# Side-chain changes in a nanobody against an AbrB/MazE/SpoVT family protein

The target, an AbrB/MazE/SpoVT family DNA-binding domain-containing protein from Metabacillus idriensis: MQVNHDAAAVRIVELRTGGKITVPKPFRDMFLKDDRLVEISIKEGKYIVLHEFDYVKRTSNNLKLIGSRKIDLKGCLVIPNKARLALGIHEKDYLELHQEGEQIIKKYITNK

The starting nanobody (VHH): EVQLVESGGGLVQAGGSLRLSCVASGITSISDFMAWYRQPPGNERDWVATIIDGFTNYADSVKGRFTVSRDNAKNTLYLQMNSLEPEDTATYYCWDFDKDIWGQGTLVTVSS

Structure prediction before any mutation:
Amino acid sequence: MQVNHDAAAVRIVELRTGGKITVPKPFRDMFLKDDRLVEISIKEGKYIVLHEFDYVKRTSNNLKLIGSRKIDLKGCLVIPNKARLALGIHEKDYLELHQEGEQIIKKYITNK
Amino acid sequence: EVQLVESGGGLVQAGGSLRLSCVASGITSISDFMAWYRQPPGNERDWVATIIDGFTNYADSVKGRFTVSRDNAKNTLYLQMNSLEPEDTATYYCWDFDKDIWGQGTLVTVSS
């Protein structure tokens, strides 16, 4: 089976009502071993980072831990209101999801 | 209890500049994670800028015109606003992420 190498690098998701995003299967599969629990941090005042537990302790760097959330069975994840406020992200905005090592980094996509 | 106090607002002509300040009351320092928001008359609060440990991030509408900074010696957060436009008219608020508190706001009116 041929893997789509470009698609594995980036996905675009909408921030829906209630701060919800749908995490694509390739990305959410990283968290299956933790019962779909995800820690959420902010990196450099710009990026939301979804990561495994203890990742922040291991890296000891530019991450501000927000908390943990569970990806539901439909792949939905709630982005905490506090993280949304910190980055100026609103419902109906689009976010780029990037996979980098053991973490997913989201970027806010400004219109245009 | 800790309060944030904004100051430096006022009436300015288009093309002018203002510098806003935000300080915490009492003996508590402002956190290393701060943001500026603004609320135009009759509208919702909009994100302006965020600063975390010296890393900065700006809304597209203010990039290149506004600069957020911190003076640790004075325990003060600043927002330098240059090339002001009537659309910048709003009440400006600072937000301390760790304490999850907002200031009372300072009004900026930009006249044509």

The site combines a target helix (K82, L85, A86, L87), strand residues (I42, K46, L63, K64, I66) and loops (E44, G45, N61, N62). Numbering runs sequentially along each chain, with no antibody scheme, and residues are the binder's unless labelled as the target's.

Every structure and binding effect here is a computational judgement from a modelled interface, with nothing measured. Each mutant is built from, and compared with, the incumbent, meaning the best design so far.

## S29→P and F97→L

Together, these changes are predicted to benefit binding. In CDR3, F97 lies against target K64, I66 and K82. The smaller leucine keeps the backbone hydrogen bond to target K82 and settles against target A86, while F33 reaches target I66. Position 29 in CDR1 makes no lasting contact either way, though proline could stiffen the loop. This mutant alone cannot divide the credit, and both changes carry forward.

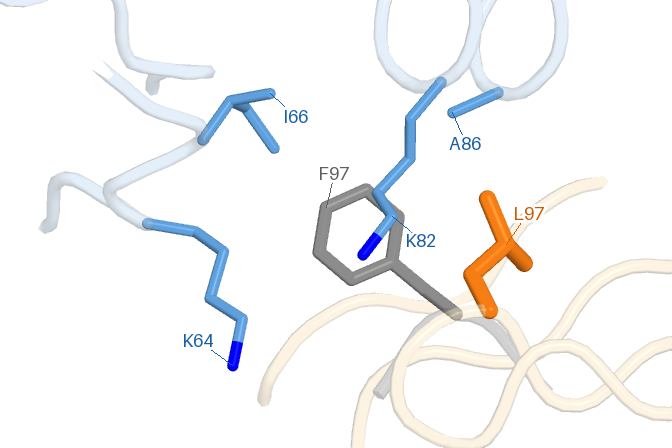
F97→L beside target K64, I66, K82 and A86, with the old side chain gray, the new one orange and target residues blue. Only one of the repeated predictions is pictured each time, with dashes for its possible hydrogen bonds; some don't hold up in repeat predictions, and the text doesn't count them.

## D53→N

The binder bearing D53→N is expected to engage the target more tightly than the incumbent does. This CDR2 residue goes from grazing target K64 to grazing target N61 and L63. Shedding a negative charge may suit that neighbourhood, but such faint contacts explain little. N53 is kept.

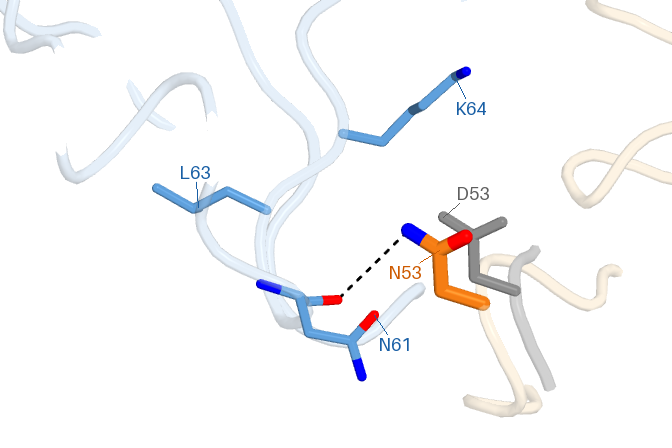
D53→N near target N61, L63 and K64.

## T50→V, F55→Y and N57→S

With these CDR2 changes, the binder should hold the target about as tightly as the incumbent does. V50 still touches target A86 but cannot hydrogen-bond to its backbone as threonine does. Y55 covers target E44 and N62 like phenylalanine. S57 preserves the bond to the backbone of target G45 while losing contact with target K46. Conservative swaps seem tolerated here, at least together, and the incumbent stays.

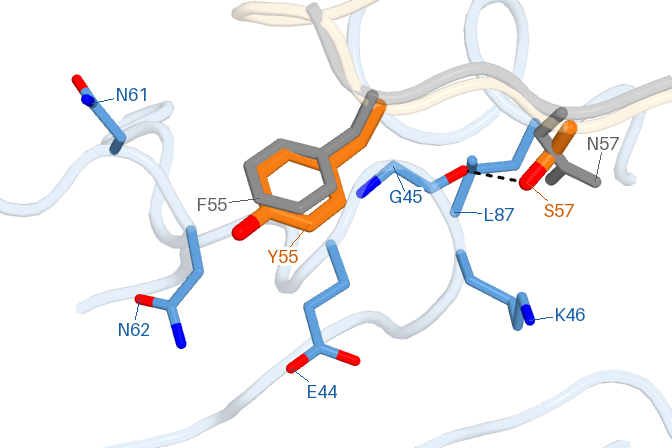
F55→Y and N57→S with target E44, G45, K46 and N62.

## L97→F

Relative to the incumbent, L97→F is likely very detrimental to binding. The restored ring returns to target K64 and I66 and gives up target A86, while F33 loses target I66 and K82. W95 and D100 gain contacts, evidently without compensating. My inference is that leucine lets F33 and position 97 fit together better. This single change supports a real role for F97→L in the first mutant, and L97 stays.

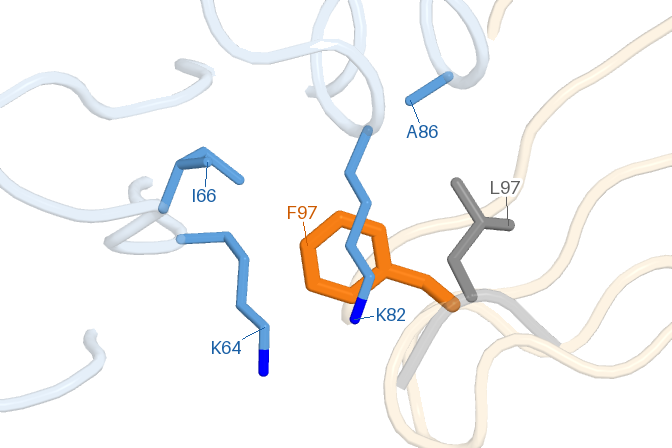
L97→F among target K64, I66, K82 and A86.

## T50→D, F55→H and D98→Y

The computed call on this trio is strongly affinity-reducing. The mutant cannot be placed reliably on the target, so only the old contacts can guide us. D50 would put a charge beside the backbone of target A86, H55 offers a smaller, more polar ring to target E44 and N62, and Y98 forfeits CDR3's salt bridge to target K64. Any could be responsible, and none is kept.

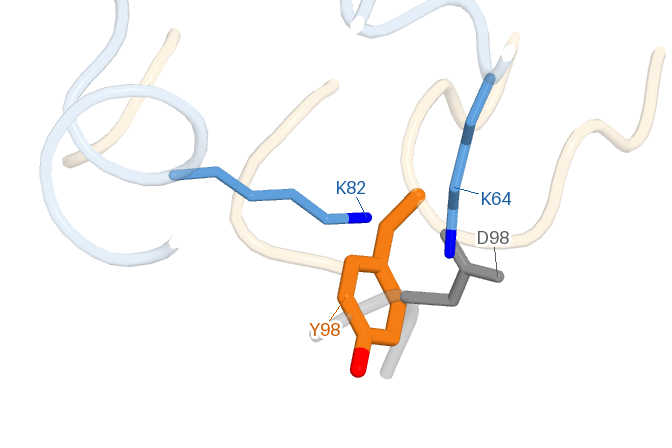
D98→Y with target K64 and K82.

## F55→T and L97→F

In the model, this variant seems to bind far less strongly than the incumbent. No convincing complex emerges. Threonine probably cannot span target E44 and N62 as the ring does, but L97→F is already costly alone, so F55→T is hard to judge. Both are dropped.

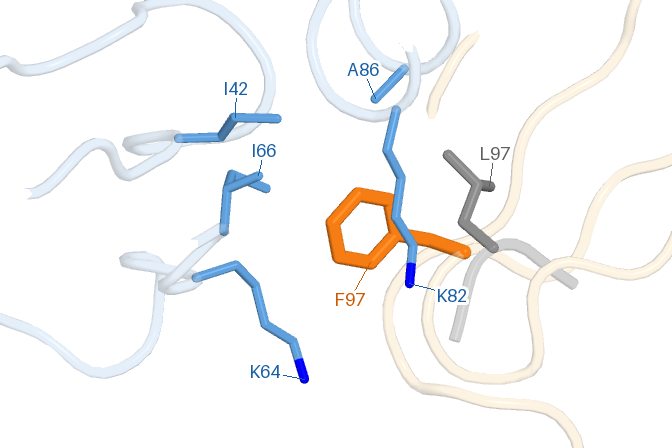
L97→F with target I42, K64, I66, K82 and A86.

## W95→I, L97→K and D98→Y

These CDR3 changes are predicted to do severe harm to binding. The modelled placement becomes uncertain. I95 shrinks the side chain resting on target L85, K97 brings a positive charge next to target K82, and Y98 removes the acid paired with target K64. Making the loop more positive beside two lysines is a plausible problem, though unisolated. The incumbent stands.

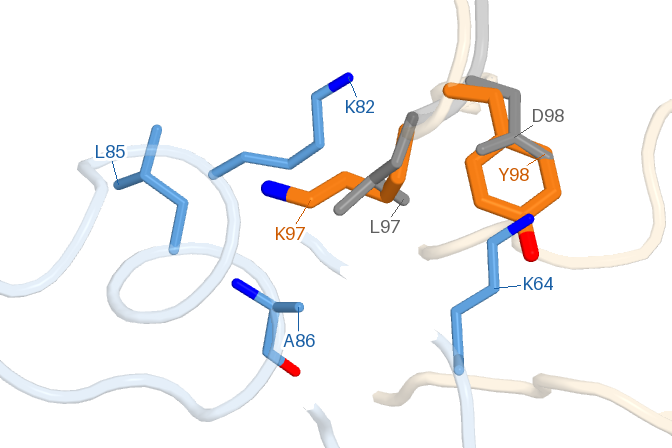
L97→K and D98→Y, overlaid on the incumbent's pose, with target K64, K82, L85 and A86.

## T28→I, F33→V and I52→F

The binder bearing these changes is expected to engage the target more tightly than the incumbent does. In CDR1, F33 touches target K64, I66, K82 and A86, whereas valine keeps only K64. In CDR2, I52 meets target I42, G45 and K64, while the new ring spreads across target E44, N61, N62, L63 and K64. D32 also gains a salt bridge to target K64. Position 28 stays clear of the interface.

Shrinking one side chain while enlarging another may fit the surface around target K64 better, but no change earns individual credit. All three carry forward.

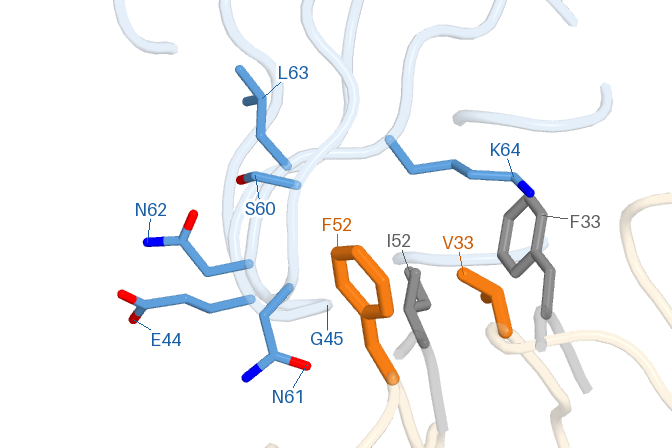
I52→F and F33→V with target E44, N61, N62, L63 and K64.

## I28→T, F52→I and N53→D

After these reversions, the binder should hold the target less tightly than the incumbent does. I52 touches only target G45, abandoning the ring's broad footprint. D53 loses the hydrogen bond that N53 now makes to the backbone of target N61, and position 28 remains out of contact. The CDR2 losses are the likelier cause, and the reversions are discarded.

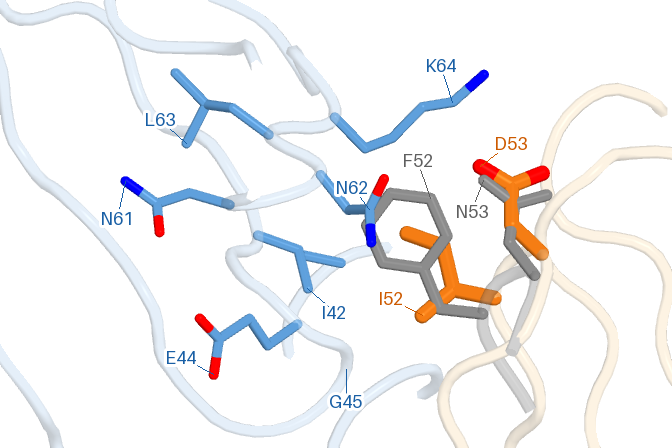
F52→I and N53→D near target E44, G45, N61, N62, L63 and K64.

## V33→I

V33→I is likely neutral for binding. The extra carbon reaches target I42 while contact with target K64 persists. There appears to be room for either branched side chain, with no reward for the added contact. V33 stays.

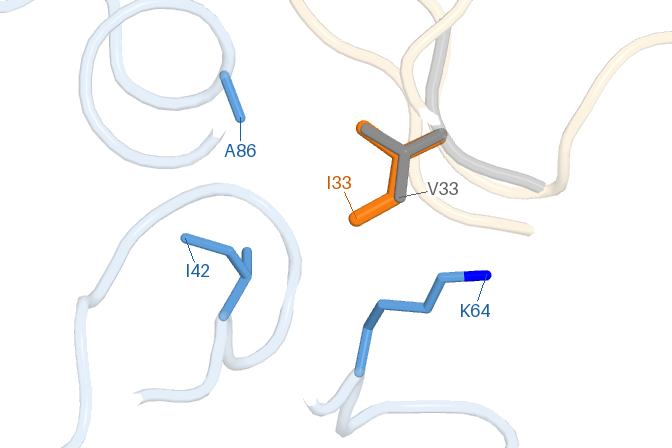
V33→I beside target I42, K64 and A86.

## N53→T and L97→D

The computed call on this pair is strongly affinity-reducing. The model finds no trustworthy arrangement. Threonine may be too short to reach the backbone of target N61, and aspartate puts a charge where leucine meets target I66 and K82. A nearby lysine need not invite an acid, since much of its side chain is hydrocarbon. The two effects cannot be separated, and neither change is kept.

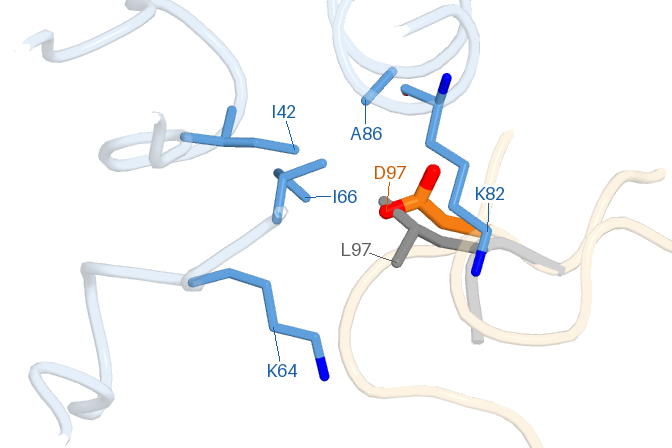
L97→D, overlaid on the incumbent's pose, with target I42, K64, I66, K82 and A86.

## D32→E, F52→D and L97→Y

In the model, this variant seems to bind less strongly than the incumbent. E32 retains the salt bridge to target K64. D52 adds another and hydrogen-bonds to the backbone of target E44 and G45, but leaves target N61, N62 and L63. Y97 exchanges target I66 for target I42, K64 and A86.

Meanwhile N53 loses its bond to target N61, F55 loses target N62, and D98 loses its salt bridge. The new polar contacts seem to displace useful ones, so the incumbent remains.

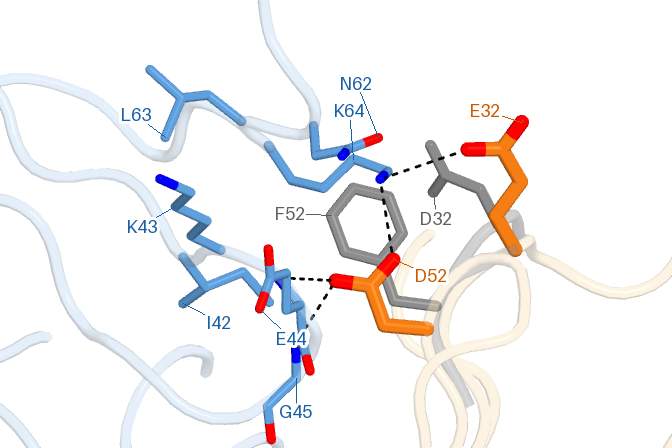
F52→D and D32→E with target E44, G45, N62, L63 and K64.

## F52→L, N53→Y and L97→H

This combination is predicted to be very harmful to binding. Its position on the target is unresolved. L52 trims the surface facing the target loops, Y53 substitutes a bulky ring for the amide bonded to target N61, and H97 places a polar ring by target I66 and K82. The culprit is unclear, and all three are dropped.

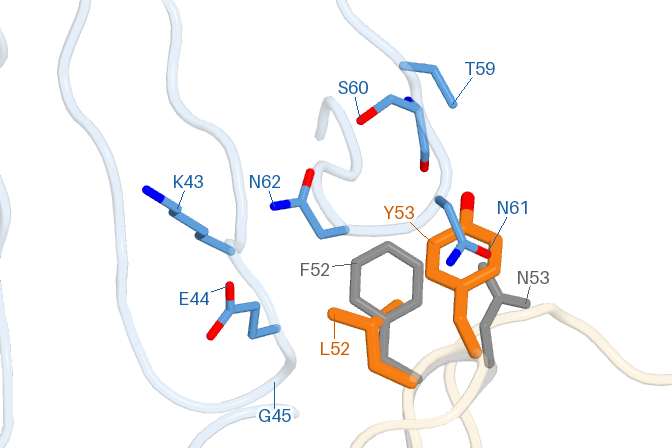
F52→L and N53→Y, overlaid on the incumbent's pose, with target E44, G45, S60, N61 and N62.

## F52→L

The binder bearing F52→L alone is expected to engage the target about as tightly as the incumbent does. Leucine loses target N61 but still covers target E44, N62, L63 and K64. Aromaticity therefore looks optional, provided a nonpolar side chain has the reach, which isoleucine, branched nearer the backbone, may lack. This also shifts suspicion in the previous mutant toward Y53 and H97. F52 stays.

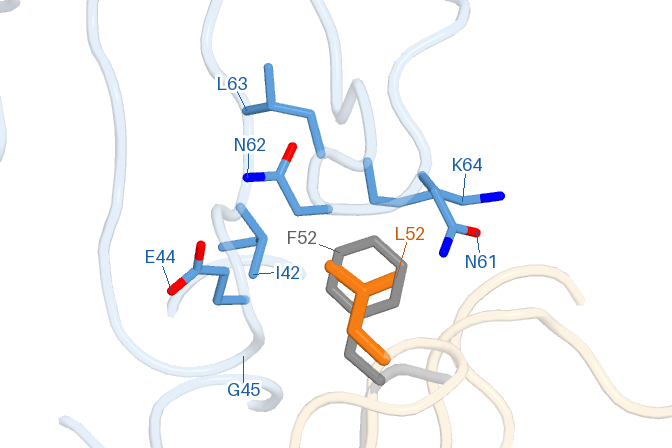
F52→L with target E44, N61, N62, L63 and K64.

## V33→F, N53→D and F55→R

Following these changes, the binder should hold the target much less tightly than the incumbent does. No dependable complex is modelled. F33 could crowd F52 around target K64, D53 probably gives up the bond to target N61, and R55 replaces the ring over target E44 and N62 with a flexible cation. Any attraction to that glutamate fails to rescue the set, which is discarded.

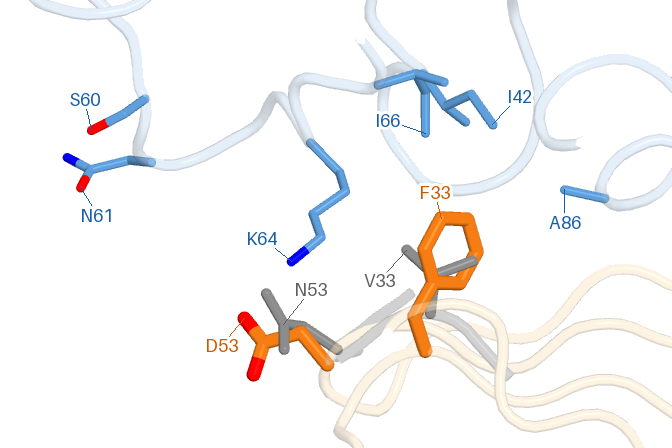
V33→F and N53→D near target I42, N61, K64, I66 and A86.

## N57→D

Relative to the incumbent, N57→D is likely neutral for binding. Aspartate stays against target K46, loses the hydrogen bond to the backbone of target G45 and gains a salt bridge to target K107. The exchange appears roughly even, so N57 is retained.

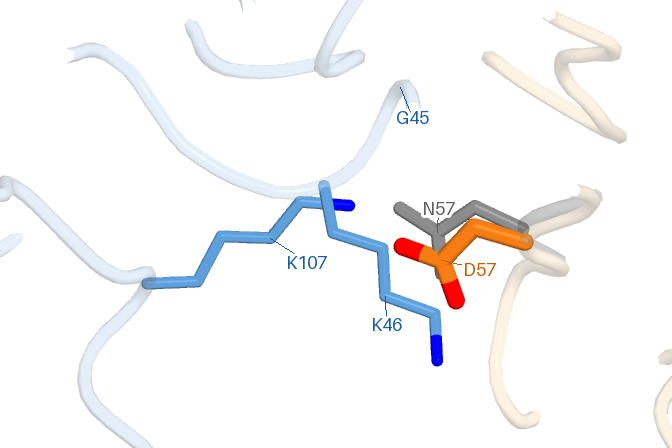
N57→D with target G45, K46 and K107.

## T50→Y, F55→K and D98→N

The computed call here is strongly affinity-reducing. The model cannot settle on a bound geometry. Tyrosine may be too large for threonine's place against target A86, K55 removes the ring over target E44 and N62, and N98 cannot form the salt bridge to target K64. Blame cannot be assigned, and the incumbent holds.

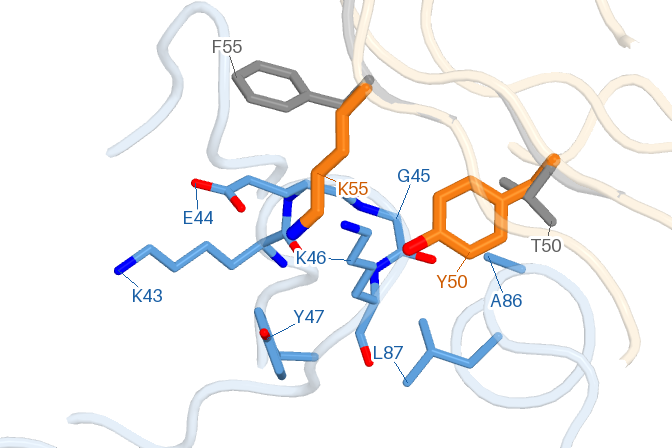
T50→Y and F55→K, overlaid on the incumbent's pose, with target E44, G45, K46, A86 and L87.

## D100→K

In the model, the D100→K variant seems to bind far less strongly than the incumbent. This one CDR3 change is enough to leave the placement uncertain. D100 lies against target K82, so lysine would set two positive charges side by side. Repulsion is the natural inference, although an altered loop shape could contribute. D100 stays.

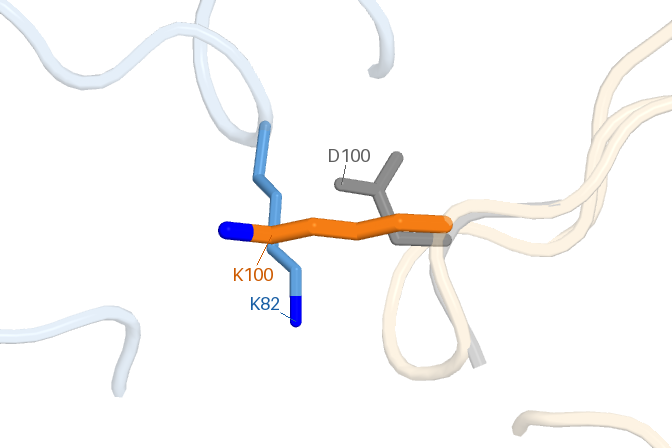
D100→K, overlaid on the incumbent's pose, beside target K82.

## The resulting design

The best design overall carries T28→I, S29→P, F33→V, I52→F, D53→N and F97→L. It is predicted to bind far better than the start, with a confidently modelled interface.

Its sequence: EVQLVESGGGLVQAGGSLRLSCVASGIIPISDVMAWYRQPPGNERDWVATIFNGFTNYADSVKGRFTVSRDNAKNTLYLQMNSLEPEDTATYYCWDLDKDIWGQGTLVTVSS

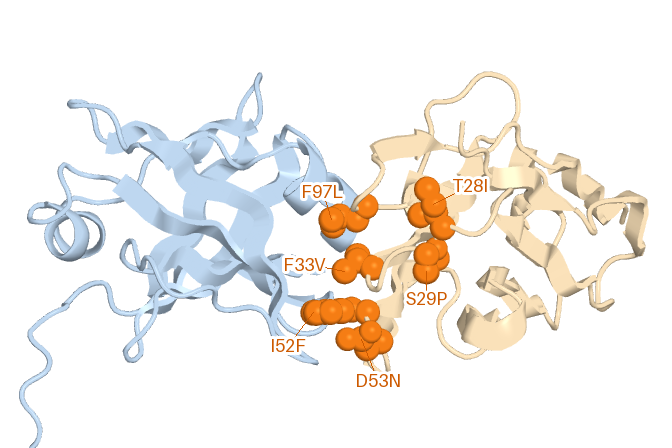
The whole final complex, with the target pale blue, the binder pale orange and side chains that differ from the start as orange spheres.

## What this target wants

Around target K64 and K82, the predictions favor acids at binder positions 32, 98 and 100, with leucine at 97 and valine or isoleucine at 33. Against the target loops, they favor phenylalanine or leucine at 52, asparagine at 53, and phenylalanine or tyrosine at 55. Position 50 appears to suit a small, uncharged residue, while 57 accepts several small polar ones. Y37, W47, W95 and W102 cover the target's L85–G88 stretch, although none is tested alone.

The clearest things to avoid, each predicted to be very costly as a single change, are phenylalanine at 97 and lysine at 100. Charge at 50, 55 or 97 and loss of the acid at 98 also look unfavorable, but that evidence comes only from combined changes.